The target is Internalin B (i-InlB2) from Microscilla marina, possibly a single domain of it. The binding site lies across several strands and their adjoining loops. The binder is a nanobody, and both chains are numbered sequentially, without an antibody numbering scheme.

Target sequence: MMSMGCKRGKLDIDHVQHLEEKYKQYAKGEIDYSLNQTQKVWRISISNIPLKKIPSEICDLDALTMISLHNTEINQVPEICNSNKVETLHLTNSQISGKVTLPKSFARLKVLRLYSFKAKINNIYFPKDCLLEQIYLMHNDLKTINDSFSNLKKVKKLYLDGNKFKDIDLRSLKTLKTVYLYNNPIKDTTAIKLRHKGVKFYF

Starting nanobody: DVQLQASGGGSVQAGGSLRLSCVASQNIDSLFNNGWYRQVPGSQRERVALIDPDYTKYAGSVEGRFTISRDNAKNSIYLQMNNLKPEDSAVYYCRATFRDTYWGQGTQVTVSS

Structure prediction before any mutation:
């Protein structure tokens, strides 16, 4: 609506304002975001809104690097858009449970937080050539490591607190530095430490 | 459900410092959108600072003067407030989200000229 001869394209804030209007009926709902120096949205957080999927407006935020979705109704791991540079994804207290196959689009992530306090994941499959460096899978029902964990070529930190591991073998993760296993029914912590030279474990 | 206990408020002269503490009833890594808000009578609560494991954010009016931090071992979130101004006087509330949004009881900060 500028009359000064400068045409204004649709701003990142316009996409966020559309989301805010779309969900304004949810009194506990919150949408938060951060702008960089060029007024592009690089981070968005959506909480306490009963989303069933990632809203399409997020794909219009081409500078976006971080998405946080908390306390939603998402029950299938969503695709992430190729149109932005998202490398950090938080999906916490969603409805994702059971056996989970992460989509190919997740291979480009560096940080993944995927846990819920009611809906429990009992197995998770990673796509080929994952760039994931930090993975937070706390408070699930994981008992075993499957072969797809060998796809984690860059992982350094693995948070598995509050799962069901009695034992674990992570030697296929060649870049691993730190593993958190608090509140697991581990039978022999010494055996795990001896098996994983150069990896720090917390029990 | 989550219980949050805020403390550390008090009266100080302008230019002084205070440190607010918020103790959570559970591990703060399981909480998100952790932060501090403040409220002046007759106004809505406004966000002062937000901390998640991967980022922090401050209101423009406090940036450079306030620092939010956390200590997982003590289940605590802190707000270090330096170079306090009279306009920082408010009731300060800590906040966290789990299944819902939870608020501490509030702690009064009064900054006199």
């Amino acid at each position: 609506m500028m009359s000064m001869g400068c045409k204004r394209g649709k701003l990142d804030i316009d996409h966020v304002q559309h989301l805010e209007e779309k969900y304004k009926q949810y009194a506990k709902g919150e949408i938060d975001y951060s702008l960089n120096q060029t007024q592009k949205v690089w981070r968005i957080s959506i909480s306490n809104i009963p989303l069933k999927k990632i809203p399409s407006e997020i794909c219009d935020l081409d500078a976006l690097t971080m998405i946080s979705l908390h306390n939603t109704e998402i029950n299938q791991v969503p695709e992430i858009c190729n149109s932005n540079k998202v490398e950090t994804l938080h999906l916490t207290n969603s409805q994702i449970s059971g056996k989970v196959t992460l989509p190919k689009s997740f291979a480009r992530l560096k940080v993944l937080r995927l846990y819920s306090f009611k809906a429990k994941i009992n197995n998770i499959y990673f796509p080929k050539d994952c760039l994931l460096e930090q993975i937070y899978l706390m408070h699930n029902d994981l008992k075993t490591i499957n072969d797809s964990f060998s796809n984690l070529k860059k992982v350094k930190k693995l948070y598995l607190d509050g799962n069901k591991f009695k034992d674990i073998d992570l030697r296929s993760l060649k870049t691993l530095k730190t593993v958190y296993l608090y509140n697991n029914p581990i039978k022999d912590t010494t055996a795990i430490k001896l098996r994983h030279k150069g990896v720090k474990f917390y029990f | 459900d989550v219980q949050l206990q805020a403390s550390g408020g008090g009266s100080v002269q302008a230019g002084g410092s205070l440190r607010l503490s918020c103790v959570a009833s559970q591990n703060i890594d399981s909480l998100f959108n952790n932060g501090w808000y403040r409220q002046v009578p007759g106004s809505q609560r406004e966000r002062v600072a937000l901390i998640d494991p991967d980022y922090t954010k401050y209101a423009g009016s406090v940036e450079g003067r306030f620092t939010i931090s956390r200590d997982n071992a003590k289940n605590s979130i802190y707000l270090q407030m330096n170079n306090l101004k009279p306009e920082d006087s408010a009731v300060y509330y800590c906040r966290a989200t789990f299944r819902d949004t939870y608020w501490g009881q509030g702690t009064q900060v009064t900054v006199s000229s």

All structures and binding outcomes here are computed, not measured. Each candidate edits the nanobody and is compared with the baseline, the best design up to that point. At the start, CDR1 meets target S47 and H70, CDR2 lies against target R43, H90 and R113, and CDR3 reaches target E30 and F117.

The first candidate is S30G+Y55E. In CDR1, S30 grazes target H139; in CDR2, Y55 hydrogen-bonds to target R43 and packs against R43 and M66. Think of this pair as a large predicted downgrade to binding. No reliable pose emerges. Glutamate could pair with arginine but may not replace the ring's packing, although the glycine may also contribute.

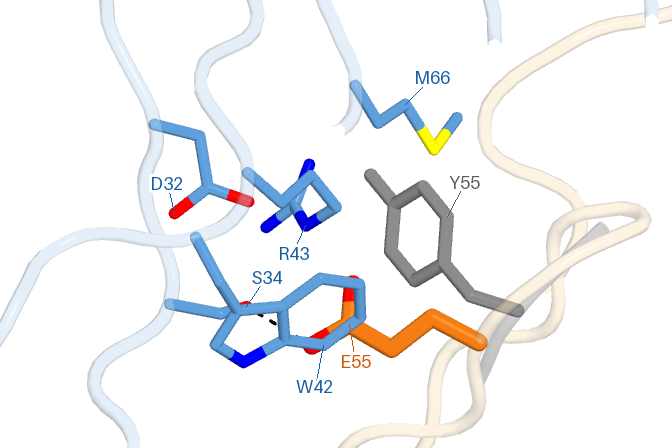
Y55E near target D32, R43 and M66, with the old side chain gray, the new one orange and target residues blue. These views use one predicted model apiece and draw its polar contacts as dashes; the discussion ignores those that don't recur across predictions.

In D29E+F32N+R99D, D29 of CDR1 starts out brushing target M138, F32 rests on target H70, and R99 of CDR3 skims target N71, N93 and F117. With these edits, predicted binding holds steady, and the baseline stays. E29 makes a backbone hydrogen bond with target R113 and packs on Y159. N32 retains target H70 and adds packing and a hydrogen bond at T92, while D99 meets target F117. Gains may offset the lost ring.

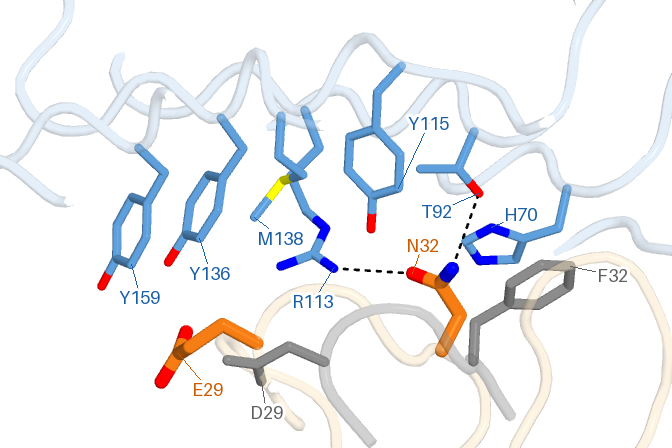
F32N and D29E with target H70, T92, R113 and Y159.

D54E+R99H lengthens a CDR2 aspartate that hydrogen-bonds to target H90 and again replaces the loosely engaged R99. For this variant, predicted binding is essentially unchanged, and neither edit is kept. E54 preserves the bond and reaches target M66; H99 packs on target F117 and forms a backbone hydrogen bond with N71. Position 99 seems tolerant.

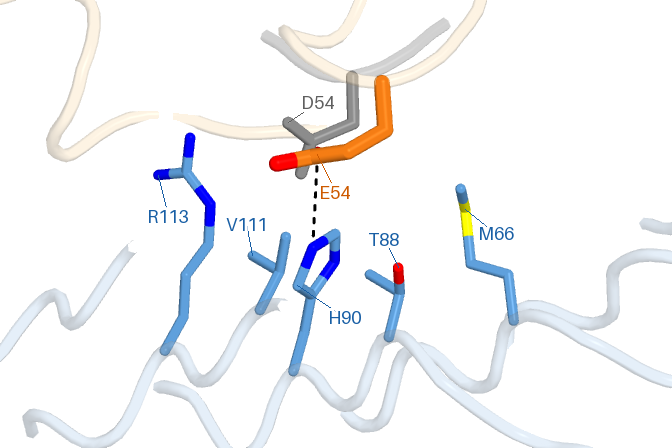
D54E with target M66, H90 and R113.

F32A+Y55E removes the rings lying on target H70 and on target R43 and M66. Think of it as a major downgrade to modelled binding. The complex cannot be placed with confidence. Both candidates containing Y55E fare badly, which casts suspicion on that edit without isolating it.

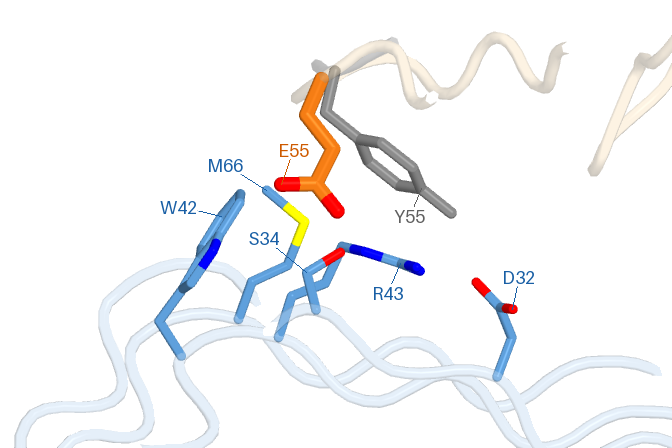
Y55E laid onto the earlier design's pose, near target W42, R43 and M66.

L50F+R95Y changes a CDR2 leucine that just reaches target D32 and a CDR3 arginine that forms a salt bridge with target E30. With this pair, predicted binding weakens sharply, and no dependable pose remains. Tyrosine cannot supply the lost positive charge, and the bulkier F50 may also crowd the interface.

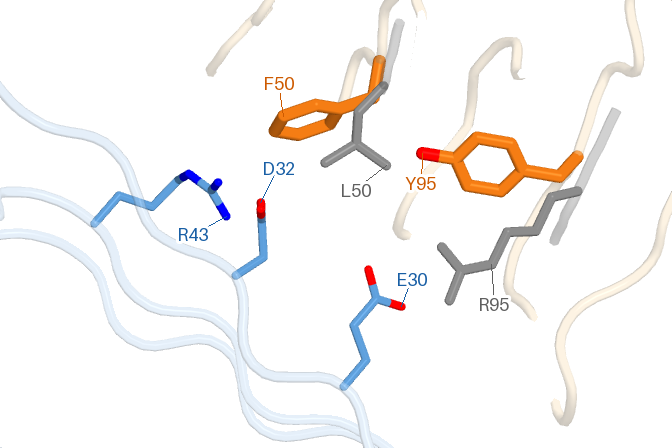
L50F and R95Y with target E30, D32 and R43.

S30F+K57P alters the serine near target H139 and a CDR2 lysine. K57 forms a salt bridge with target D32 and hydrogen-bonds to the backbone of target Y33, though it sits near the like-charged R43. For this variant, predicted binding deteriorates, and the pose is uncertain. Proline can make neither of the lysine's bonds and restricts the backbone, which could mask any effect of F30.

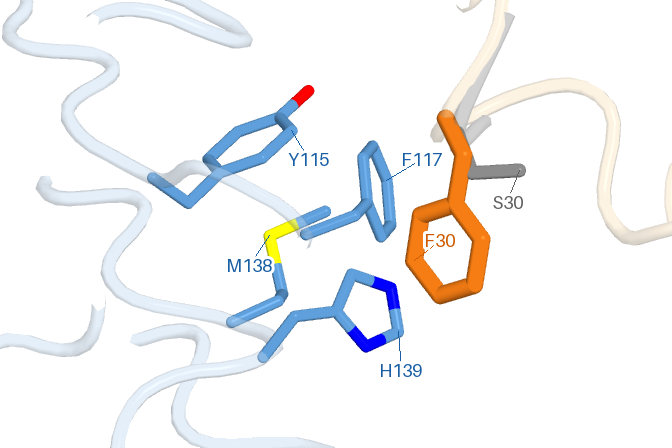
S30F laid onto the earlier design's pose, near target Y115, F117 and H139.

F32N, now alone, replaces the ring on target H70 with a small amide. Think of it as a downgrade to predicted binding. There is no trustworthy pose, suggesting that the ring helps seat CDR1. Its two companion edits apparently compensated in the earlier candidate.

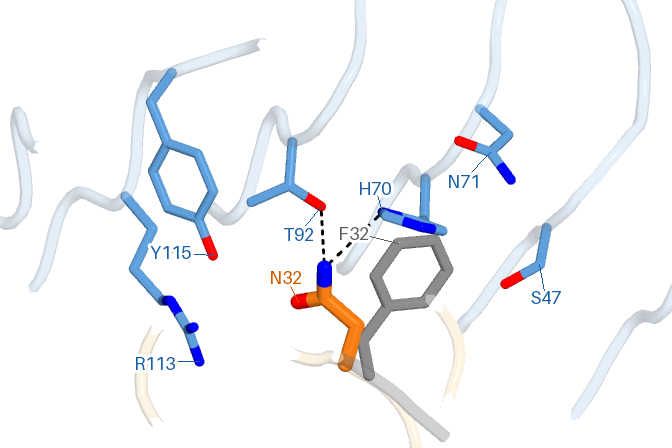
F32N with target S47, H70 and T92.

F32D+D54G+K57F changes the residues contacting target H70, H90 and D32, respectively. With all three, modelled binding weakens greatly. No pose is well defined. Losing ring packing, a hydrogen bond and a salt bridge together is a plausible cause, but their shares cannot be separated.

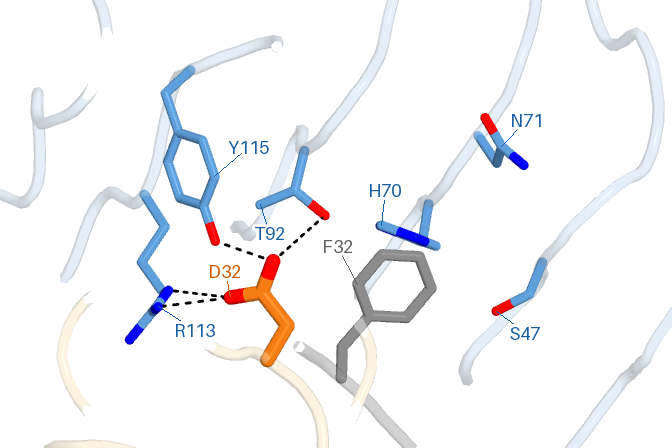
F32D with target H70, T92 and R113.

S30Y puts a tyrosine in place of the serine that grazes target H139. For this variant, predicted binding improves greatly, and it becomes the baseline. Y30 packs against target Y115, S116, F117 and H139, and binder F32 gains contact with target S47. The large ring probably covers an aromatic patch that serine leaves exposed, outweighing the loss of the salt bridge between binder K57 and target D32.

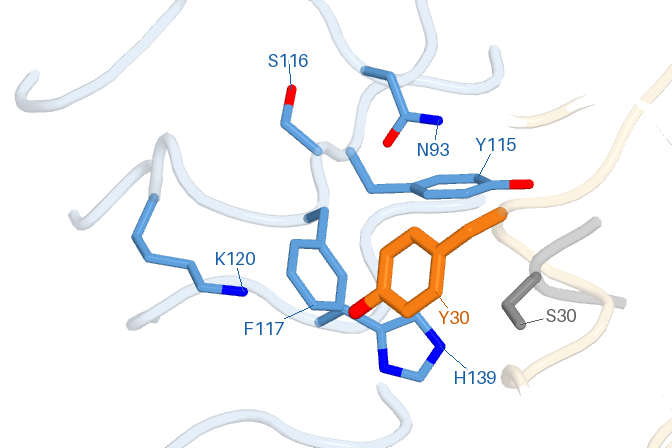
S30Y with target Y115, S116, F117 and H139.

Next comes Q26L+D29R+F98N. In the baseline, Q26 of CDR1 and F98 of CDR3 both pack on target F117, while D29 makes a backbone hydrogen bond with target Y115 and both packs on and hydrogen-bonds to H139. Think of the set as a downgrade to expected binding. L26 has no stable contact, and R29 turns to target Y182 and a salt bridge with D161. N98 keeps target F117 and adds a backbone bond with N71. Binder K57 regains its salt bridge, but D100 loses one with target K28 and F32 leaves target S47. The new contacts apparently cannot repay the rearrangement.

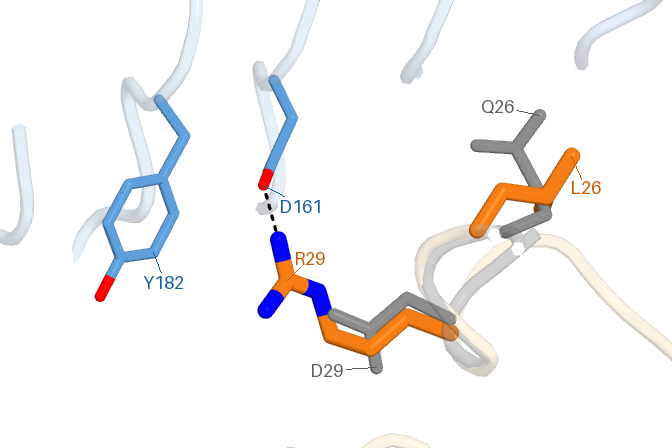
D29R and Q26L with target D161 and Y182, the old binder laid onto the new pose.

D52S+P53F+Y55F is confined to CDR2. D52 has no consistent contact, P53 packs on target R113, and Y55 now hydrogen-bonds to target S34 and packs on W42 and R43. With these edits, predicted binding improves, and all three enter the baseline. S52 remains unengaged, F53 spreads across target H90, T92 and R113, and F55 keeps the packing without the hydroxyl. Binder D54 loses its contacts with target H90 and R113. Broader packing by F53 is a likely benefit, though it is not tested alone.

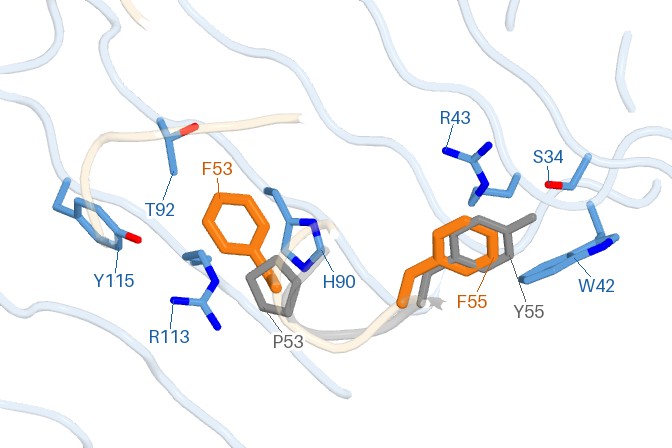
Y55F and P53F with target W42, R43, H90, T92 and R113.

S52E+T101I changes one residue each in CDR2 and CDR3, neither in steady contact with the target. For this variant, binding probably improves, and both edits are carried forward. E52 forms a salt bridge with target R43 and hydrogen bonds with S45 and S68, whereas I101 only brushes target K28, E30 and N48. Glutamate seems to reach partners that aspartate and serine did not, although I101 may help too.

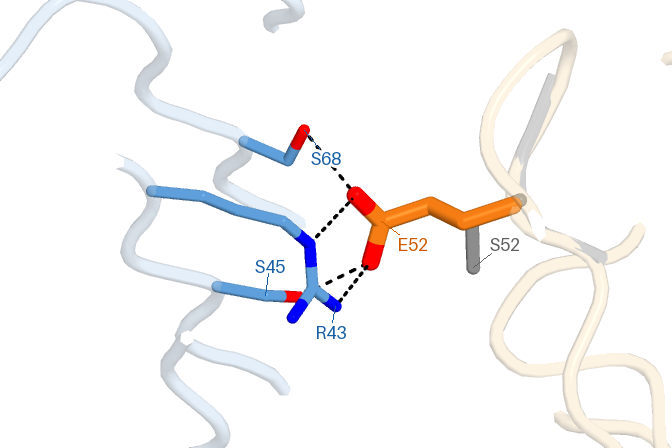
S52E with target R43, S45 and S68.

D29Q+T97Y replaces the aspartate bonded to target Y115 and H139 and a CDR3 threonine lightly touching target E30, N48, H70 and N71. Think of this as a large downgrade to predicted binding. Q29 merely skims target Y115 and M138. Y97 hydrogen-bonds to target E30 and packs on E30, S47 and N48, and binder E52 and F53 reach target H70. However, binder Y30 loses target S116, and binder F32 loses target S47 and S68, suggesting that CDR1 is unseated.

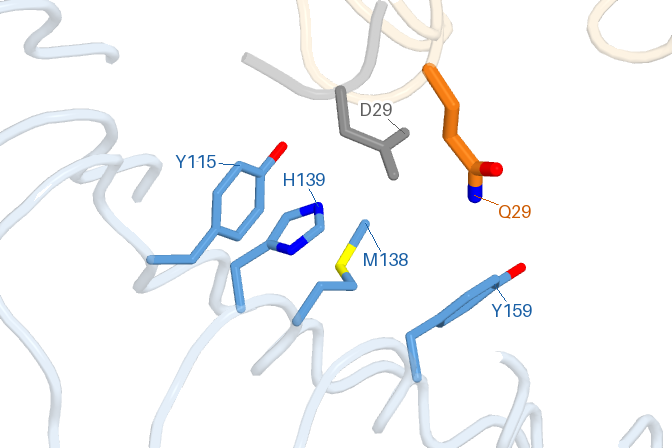
D29Q with target Y115, M138 and H139.

D29S+F98V shortens the same aspartate and the phenylalanine that packs on target F117 and makes backbone hydrogen bonds with H70 and N71. With this pair, computed binding weakens. S29 retains only a glancing contact with target Y115, and binder Y30 loses target S116. V98 keeps target N71 and F117 but not H70. Both loops probably grip less well.

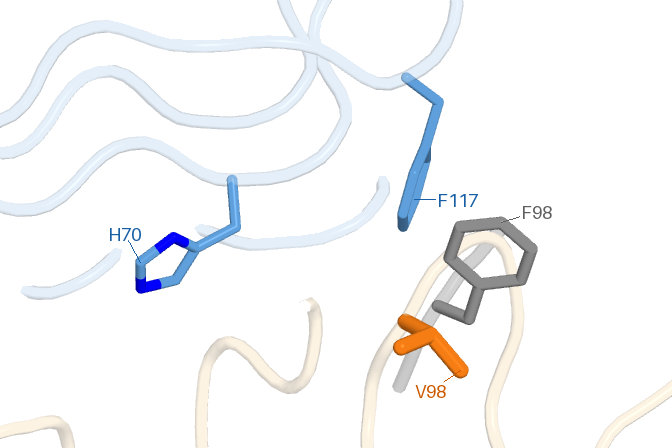
F98V with target H70 and F117.

Y30N+T97D+F98G changes the tyrosine on the target's aromatic patch, the lightly engaged T97, and the ring on target F117. For this variant, predicted binding deteriorates. N30 contacts only target H139, D97 hydrogen-bonds to target N48, and G98 keeps just the backbone bond with target N71. Binder D29 also loses target H139 and its packing on Y115. The new hydrogen bonds seem a poor exchange for two rings.

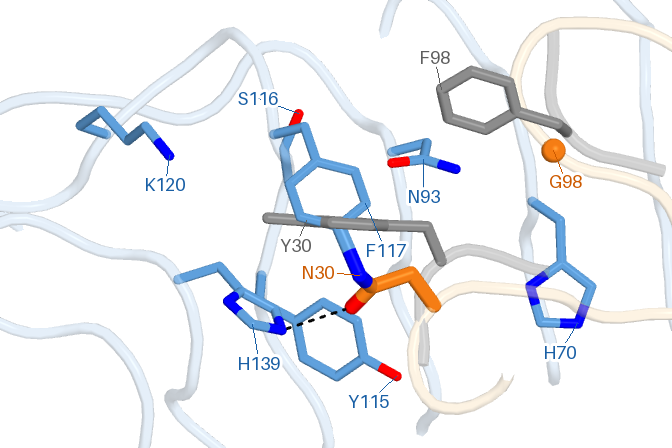
Y30N and F98G with target H70, Y115, F117 and H139.

D29S+T97F+F98A edits the aspartate at target Y115 and H139, the threonine near target E30, and the ring on target F117. Think of it as a downgrade to modelled binding. S29 keeps only faint contacts, F97 packs on target E30 and S47, and A98 holds target N71 and F117 but loses H70. As with D29Q+T97Y, binder E52 and F53 gain target H70 while Y30 and F32 lose contacts, though F32 adds target T92. A ring at 97 may displace F32, but the loss of D29 is an equally plausible cause.

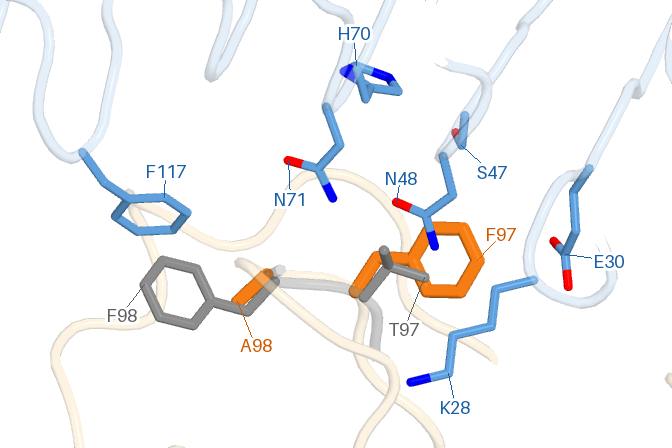
F98A and T97F with target E30, S47, H70 and F117.

The best design overall is the start plus S30Y+D52E+P53F+Y55F+T101I. Its modelled interface is confident, includes the salt bridge between binder K57 and target D32, and is predicted to bind far better than the start.

Final nanobody: DVQLQASGGGSVQAGGSLRLSCVASQNIDYLFNNGWYRQVPGSQRERVALIEFDFTKYAGSVEGRFTISRDNAKNSIYLQMNNLKPEDSAVYYCRATFRDIYWGQGTQVTVSS

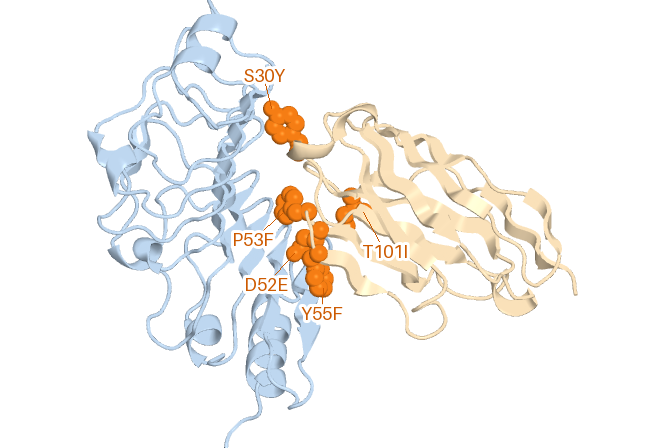
The final complex, with the target pale blue, the binder pale orange and side chains that differ from the start as orange spheres.

For this target, the predictions favor aromatic packing supported by well-placed charges. The clearest preference is tyrosine at binder position 30, on target Y115, F117 and H139, followed by phenylalanine at 32, on target H70. Evidence from combined edits supports rings at 53 against target H90, T92 and R113, at 55 against target W42 and R43, and at 98 against target F117. Among charged residues, the predictions favor glutamate at binder 52 for target R43, S45 and S68, and aspartate at 29 for target H139. Binder R47, K57 and R95 complement the acidic target residues D32 and E30, while binder D100 pairs with target K28. Position 99 and the hydroxyl at 55 appear less important. The predictions discourage shrinking the rings, placing glutamate at 55, removing the positive charges at 57 and 95, and adding contacts at the expense of CDR1's hold on the target.